# Nanobody recognition of a DZANK-type domain-containing protein

The target was a DZANK-type domain-containing protein from Bacillales.

Target sequence: MIDSIEQRVPELQELKQQLNLAKEQRINLVIKLGEITLGQLRIDEVDISLLKNISDEIIHKDVIIYQTQNAITKFAAQLHHCPNCQQQVEESAKFCGNCGTLNPYFIDPNAQQVICNTCEQLIEAQHMYCPCCGVIQEGN

Starting nanobody, numbered sequentially along the chain: EVQLVESGGGQVETGGSLRLSCQASGSVSSIYNMAWFRQRPGKEREFVATIMILVGITTYGSSVKGRFTISRDNAKSTVYLQMNSLKPEDTAVYYCYASARGSKSWGQGTQVTVSS

Structure prediction before any mutation:
Amino acid sequence: MIDSIEQRVPELQELKQQLNLAKEQRINLVIKLGEITLGQLRIDEVDISLLKNISDEIIHKDVIIYQTQNAITKFAAQLHHCPNCQQQVEESAKFCGNCGTLNPYFIDPNAQQVICNTCEQLIEAQHMYCPCCGVIQEGN
Amino acid sequence: EVQLVESGGGQVETGGSLRLSCQASGSVSSIYNMAWFRQRPGKEREFVATIMILVGITTYGSSVKGRFTISRDNAKSTVYLQMNSLKPEDTAVYYCYASARGSKSWGQGTQVTVSS
């Protein structure tokens, strides 16, 4: 029991550290994009290709953040407890198997996957905004 | 750029099994996802299964969950689709997809036919 808990904690902590690093790197890229854009606007000489290159670097960080967050969520799903009876609940169960309370961690196993046209990640079809890159999803 | 080659398609009876392979070449270190899609007769291309290469997380379409398994062999840059308990409605052309940094790729497809 103790050995299992210790092994899971170091792995989850490493994923969280990787997530925080990627988020920090993304923020720095957004700041860089803003600084370059401001400079270009001040001289009325906007180089769209340079801005697109930085945007592509940001999308790369978006993908890393999205996949790392999915791994953390999947790892943590084994630790979710029903808010009513405190029994462990599976993410695929809509209701707690012990007491029948709605499972707040439920992930619909029937959700369709589609490819986001911007970041090309596989995402659930019913999202209003892509959970990876944030672009609005119309017609999903 | 990433190139994908599928193999393993064929004809099998209901209840049988097949294993599809998709080998990636080129800029394989840049791959984020590999996935299987299929196109059934008269239908649009639909999602079957995906694996997030960076973290190993798998996701399945509802019609195949519990019967199909996607897996990877990173040393061979290959993903597999193990298809068990096959049904006639699984008859389709199966396509491999890869999402990579700066590109996306589709394979040419491999036919799977499940007979009654």

All structures and binding effects were predicted, not measured, and may be mistaken.

## Step 1: threonine 59 to leucine, serine 99 to histidine

The predicted consequence of these changes was a large loss of binding, and the starting design remained the current lead. The binder's Thr59 had rested against target Gln113, while its Ser99, in CDR3, hydrogen-bonded to the target's Glu120 backbone and Gln121. The variant could not be placed reliably, perhaps because histidine crowded a site suited to small residues.

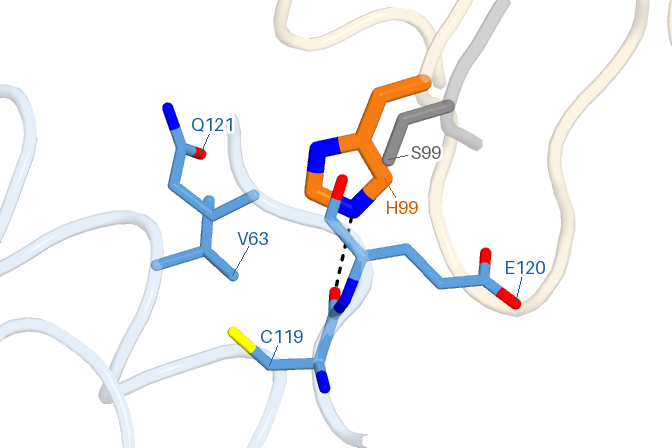
Serine 99 to histidine, with the old side chain gray, the new one orange, and target Val63, Cys119, Glu120 and Gln121 blue. Each close-up shows one of several predicted models, with close polar atoms joined by dashes; only those that persist from model to model count as bonds in the text.

## Step 2: valine 55 to glycine, arginine 101 to serine

Carrying these changes, the binder was predicted to bind far worse than the current lead. Its Val55 had lain against target Gln67 and Ala71, and its Arg101 had contacted and hydrogen-bonded to target His60. No dependable complex emerged, plausibly because both replacements were too short to reach this helix.

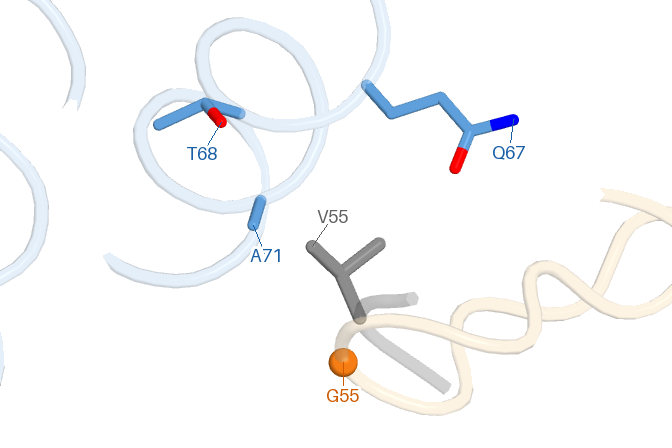
Valine 55 to glycine, overlaid on the earlier pose, beside target Gln67, Thr68 and Ala71.

## Step 3: asparagine 33 to glycine, leucine 54 to isoleucine, tyrosine 97 to asparagine

Modelled engagement of the target waned sharply. Binder Asn33 had hydrogen-bonded to target Gln67 and Gln121, and binder Tyr97 had spanned target Ile115 and the Glu120 backbone. The binder's Leu54 had made only glancing contact. The variant's position was uncertain, but glycine offered no bonding side chain, and asparagine lacked tyrosine's reach.

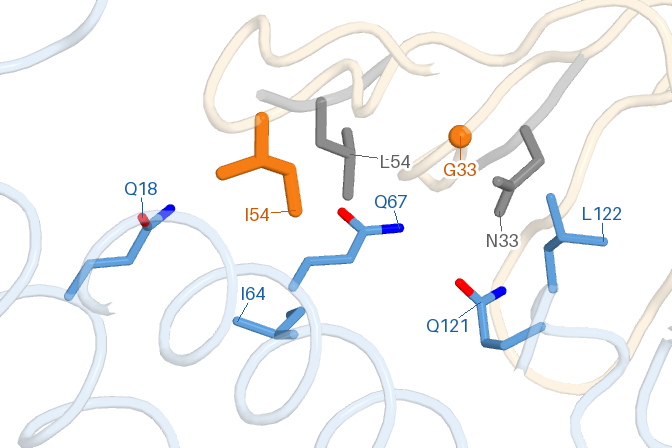
Asparagine 33 to glycine and leucine 54 to isoleucine, near target Ile64, Gln67 and Gln121.

## Step 4: tyrosine 32 to phenylalanine, alanine 100 to proline

With this pair introduced, binding was predicted to weaken greatly. Binder Tyr32, in CDR1, had nestled against target His60 and Val63 and hydrogen-bonded to the histidine, whereas binder Ala100 only grazed target Glu120. No reliable arrangement was found. Either the missing hydroxyl or proline's constraint on CDR3 could have been responsible.

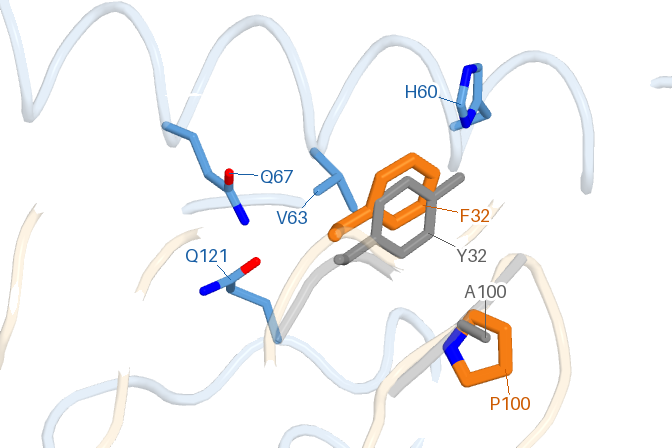
Tyrosine 32 to phenylalanine and alanine 100 to proline, with target His60, Val63, Gln67 and Gln121.

## Step 5: tyrosine 97 to asparagine, serine 99 to alanine, serine 103 to asparagine

Versus the current lead, this variant had far poorer computed binding. The binder's Tyr97 and Ser99 had both hydrogen-bonded to the backbone of target Glu120, a residue that binder Ser103 merely brushed. Losing both hydroxyls and the ring covering target Ile115 may have loosened CDR3, though the new contacts could not be established.

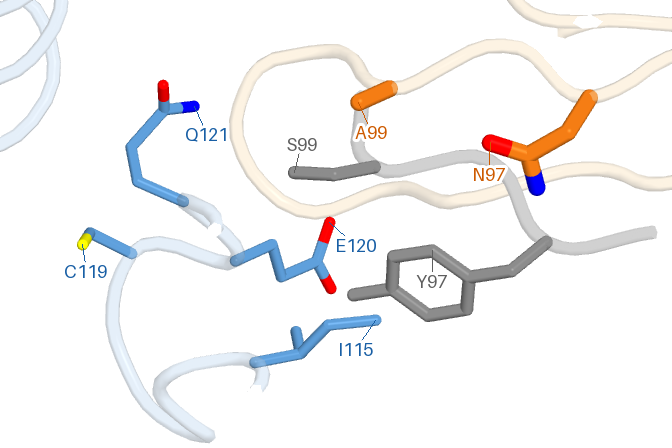
Serine 99 to alanine and tyrosine 97 to asparagine, near target Ile115, Glu120 and Gln121.

## Step 6: tyrosine 32 to glutamate, asparagine 33 to valine

Given these changes, the variant was expected to fall far short of the current lead. The two CDR1 residues had supplied hydrogen bonds to target His60, Gln67 and Gln121. Glutamate brought charge where a ring had met nonpolar target Val63, and valine's side chain could not hydrogen-bond, which may explain why no convincing complex appeared.

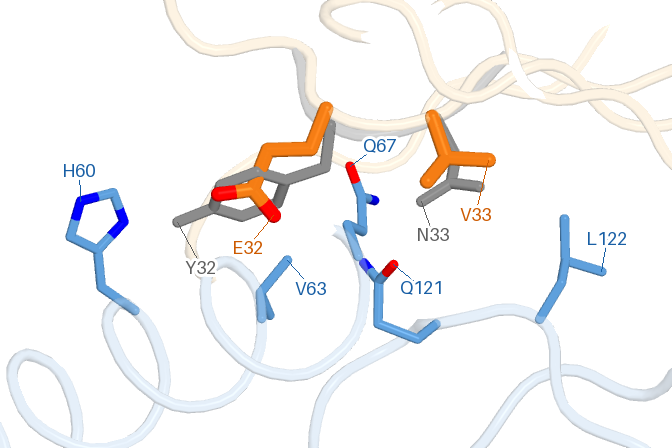
Tyrosine 32 to glutamate and asparagine 33 to valine, overlaid on the earlier pose, with target His60, Val63, Gln67 and Gln121.

## Step 7: methionine 52 to tyrosine, serine 103 to histidine

The computed consequence for complex formation was a loss. Binder Met52 had touched target Gln67 and Asn70, but tyrosine kept only the former. Binder His103, like the serine, scarcely met target Glu120.

Elsewhere the binder gained contacts through Leu54 and the Thr58 backbone. However, its Asn33 and Arg101 lost hydrogen bonds to target Gln67 and His60, respectively, and its Thr59 left target Gln113. The rigid ring may have shifted the fit.

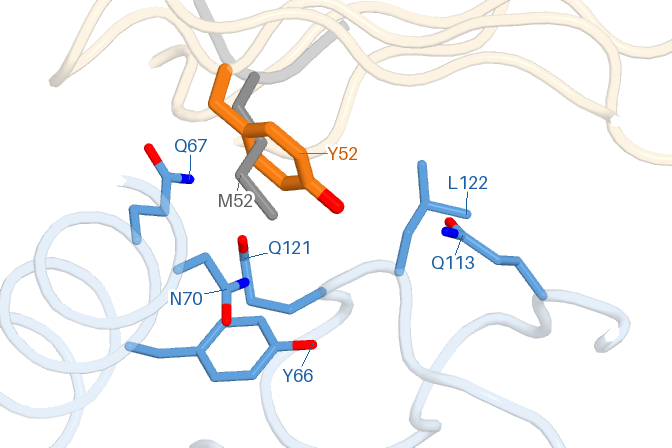
Methionine 52 to tyrosine, with target residues including Tyr66, Gln67 and Asn70.

## Step 8: methionine 52 to glutamine, isoleucine 57 to proline

Bearing these CDR2 changes, the binder was predicted to bind much worse than the current lead. Its Met52 and Ile57 had covered target Gln67, Asn70, Ala71 and Lys74 along one helix. The variant had no trustworthy placement. Glutamine's polarity may have suited this packing poorly, or proline may have distorted the loop.

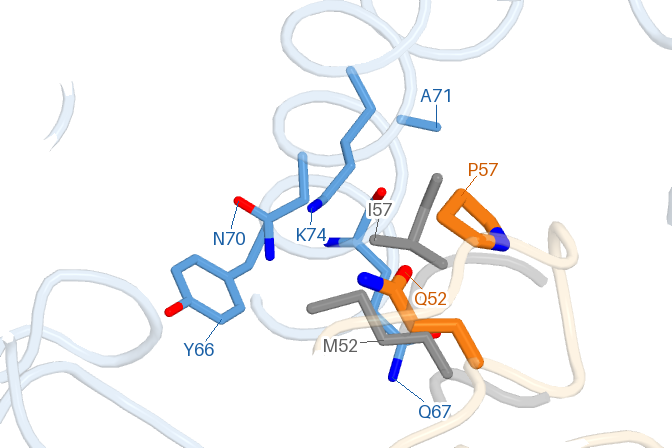
Methionine 52 to glutamine and isoleucine 57 to proline, beside target Gln67, Asn70, Ala71 and Lys74.

## Step 9: methionine 52 to phenylalanine, lysine 104 to asparagine

Predicted engagement fell steeply. Binder Met52 had fitted against target Gln67 and Asn70, and binder Lys104 had lain along target Glu120. The new geometry was unresolved, but a ring may again have fitted poorly, while asparagine removed length and positive charge beside an acidic residue.

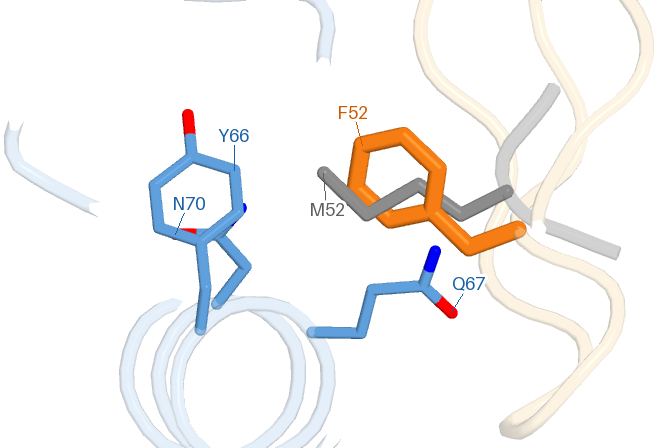
Methionine 52 to phenylalanine, beside target Tyr66, Gln67 and Asn70.

## Step 10: isoleucine 53 to leucine, threonine 59 to lysine, lysine 104 to arginine

Once these changes were introduced, predicted binding improved, and the variant became the current lead. Binder Arg104 kept lysine's contact with target Glu120 and added a hydrogen bond to target Asn117, consistent with the extra donors of its guanidinium group. Binder Lys59 exchanged threonine's contact with target Gln113 for a hydrogen bond to target Asn70.

Binder Leu53 only skimmed target Gln67, where isoleucine had made no steady contact. Its neighbor Leu54, however, now settled against target Ile64 and Gln67, bonding to the latter through its backbone. No single change could be credited.

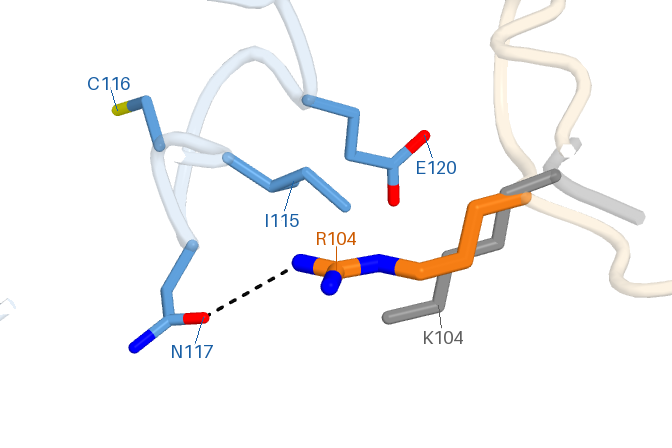
Lysine 104 to arginine, with target Ile115, Cys116, Asn117 and Glu120.

## Step 11: asparagine 33 to serine, isoleucine 57 to valine

Versus the current lead, this variant was modelled to bind better, and both changes were carried forward. Binder Asn33 had by then only faint contacts, whereas serine hydrogen-bonded to target Gln67 and Gln121. Binder Val57 gave up isoleucine's contact with target Val9 but retained target Ala71 and Lys74.

The smaller side chains may have allowed closer seating. Binder Tyr32 reached target Gln121, binder Met52 reached target Tyr66, and the binder's Thr58 backbone bonded to target Lys74.

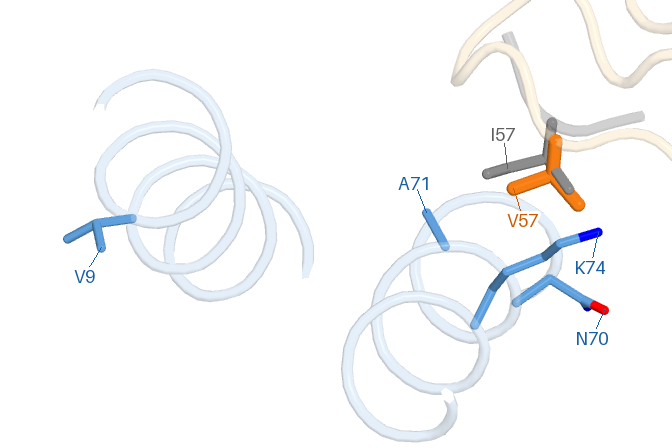
Isoleucine 57 to valine, with target Val9, Asn70, Ala71 and Lys74.

## Step 12: serine 33 to asparagine, serine 99 to glycine

Given this pair, the variant was expected to surpass the current lead, and it took over that role. The restored binder Asn33 kept the hydrogen bond to target Gln121 and traded target Gln67 for the Glu120 backbone. Binder Gly99 surrendered serine's bonds to those same partners, Glu120 and Gln121, suggesting that glycine made room for asparagine to take over.

Binder Arg104 gained a hydrogen bond to target Asn117 in this comparison while losing a backbone bond to target Glu120, and binder Tyr32 left target Gln121.

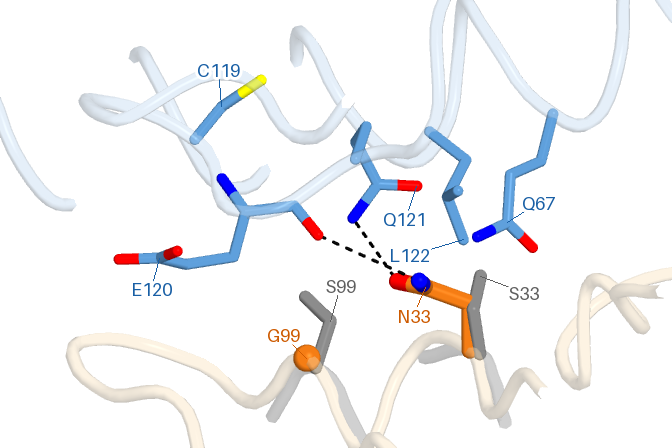
Serine 33 to asparagine and serine 99 to glycine, near target Gln67, Glu120 and Gln121.

## Step 13: tyrosine 32 to phenylalanine, glycine 99 to proline, serine 103 to aspartate

The predicted result was a large loss against the current lead. Phenylalanine lacked the hydroxyl linking binder Tyr32 to target His60. Binder Gly99 and Ser103 had hardly touched target Glu120, but proline could have strained CDR3, and aspartate could have repelled the glutamate. With no credible complex, these remained possibilities.

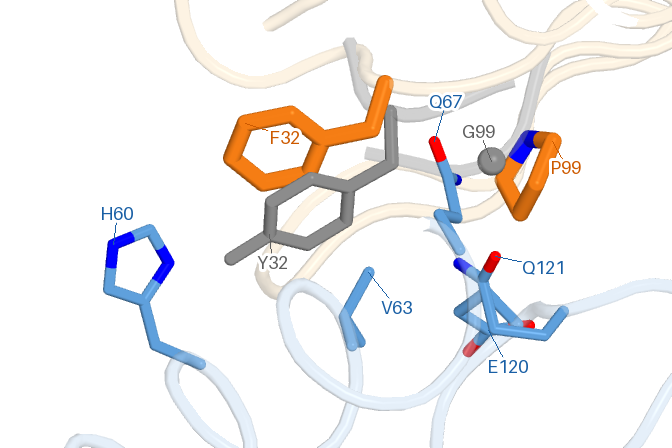
Tyrosine 32 to phenylalanine and glycine 99 to proline, overlaid on the earlier pose, with target His60, Val63, Glu120 and Gln121.

## Step 14: tyrosine 32 to histidine, asparagine 33 to histidine, leucine 53 to alanine

Carrying these changes, the binder was computed to bind far worse than the current lead. Its His32 kept target Val63 and Gln67 but abandoned target His60, instead meeting the target's Glu120 and Cys119 backbone. Binder His33 leaned on target Gln121 and Leu122 without asparagine's hydrogen bonds. Binder Ala53 remained marginal, and binder Met52 lost target Tyr66. The new contacts apparently did not compensate.

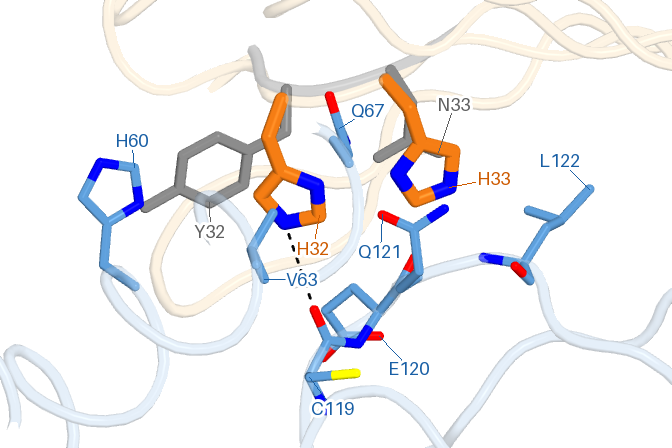
Tyrosine 32 to histidine and asparagine 33 to histidine, with target His60, Val63, Cys119, Glu120 and Gln121.

## Step 15: valine 55 to proline, tyrosine 97 to phenylalanine, arginine 101 to threonine

Modelled engagement dropped far below that of the current lead. Binder Val55 had contacted target Gln67 and Ala71, binder Tyr97 had bonded to the target's Glu120 backbone, and binder Arg101 had rested on target His60. The variant could not be positioned with confidence. A distorted CDR2, the missing hydroxyl or threonine's shorter reach might each have contributed.

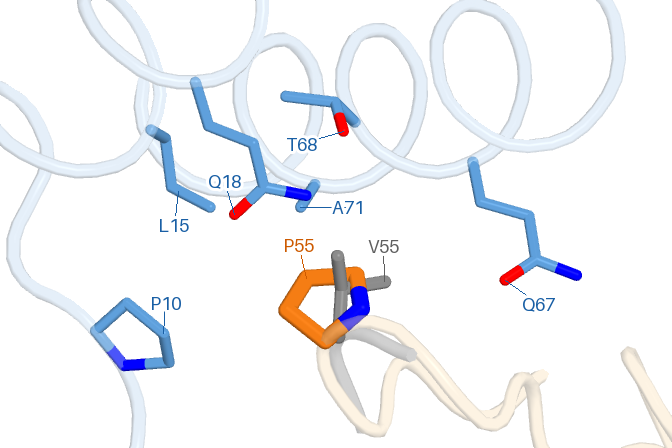
Valine 55 to proline, with target residues including Gln67, Thr68 and Ala71.

## What the predictions favored

The best design came from step 12. It was predicted to bind far better than the start, with moderate confidence in its interface. It carried isoleucine 53 to leucine, isoleucine 57 to valine, threonine 59 to lysine, serine 99 to glycine and lysine 104 to arginine.

Final sequence: EVQLVESGGGQVETGGSLRLSCQASGSVSSIYNMAWFRQRPGKEREFVATIMLLVGVTKYGSSVKGRFTISRDNAKSTVYLQMNSLKPEDTAVYYCYAGARGSRSWGQGTQVTVSS

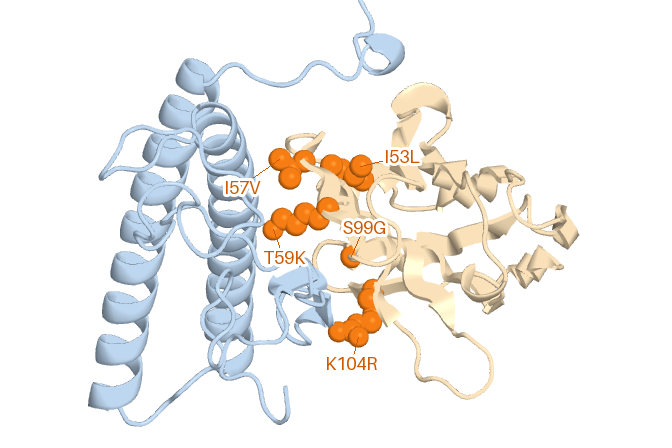
The final complex, with the target pale blue, the binder pale orange and side chains differing from the start as orange spheres.

Along the target helix from His60 to Lys74, the predictions favored a binder with a hydroxyl-bearing ring at Tyr32, flexible Met52, aliphatic residues at 54, 55 and 57, and long side chains at Lys59 and Arg101.

Target Ile115 and Leu122 were covered by binder aromatics, namely Phe37, Phe47, Tyr97 and Trp106. Around target Asn117, Glu120 and Gln121, the favored binder offered Tyr97's hydroxyl, a compact hydrogen-bonding residue at 33 (asparagine when paired with Gly99), and Arg104, which formed a salt bridge with the glutamate.

Because changes always came in groups, individual preferences remained inferences. The predictions disfavored variants that replaced binder Tyr32 or Tyr97, put rings at 33 or 52, shortened Arg101, or introduced proline into the binding loops.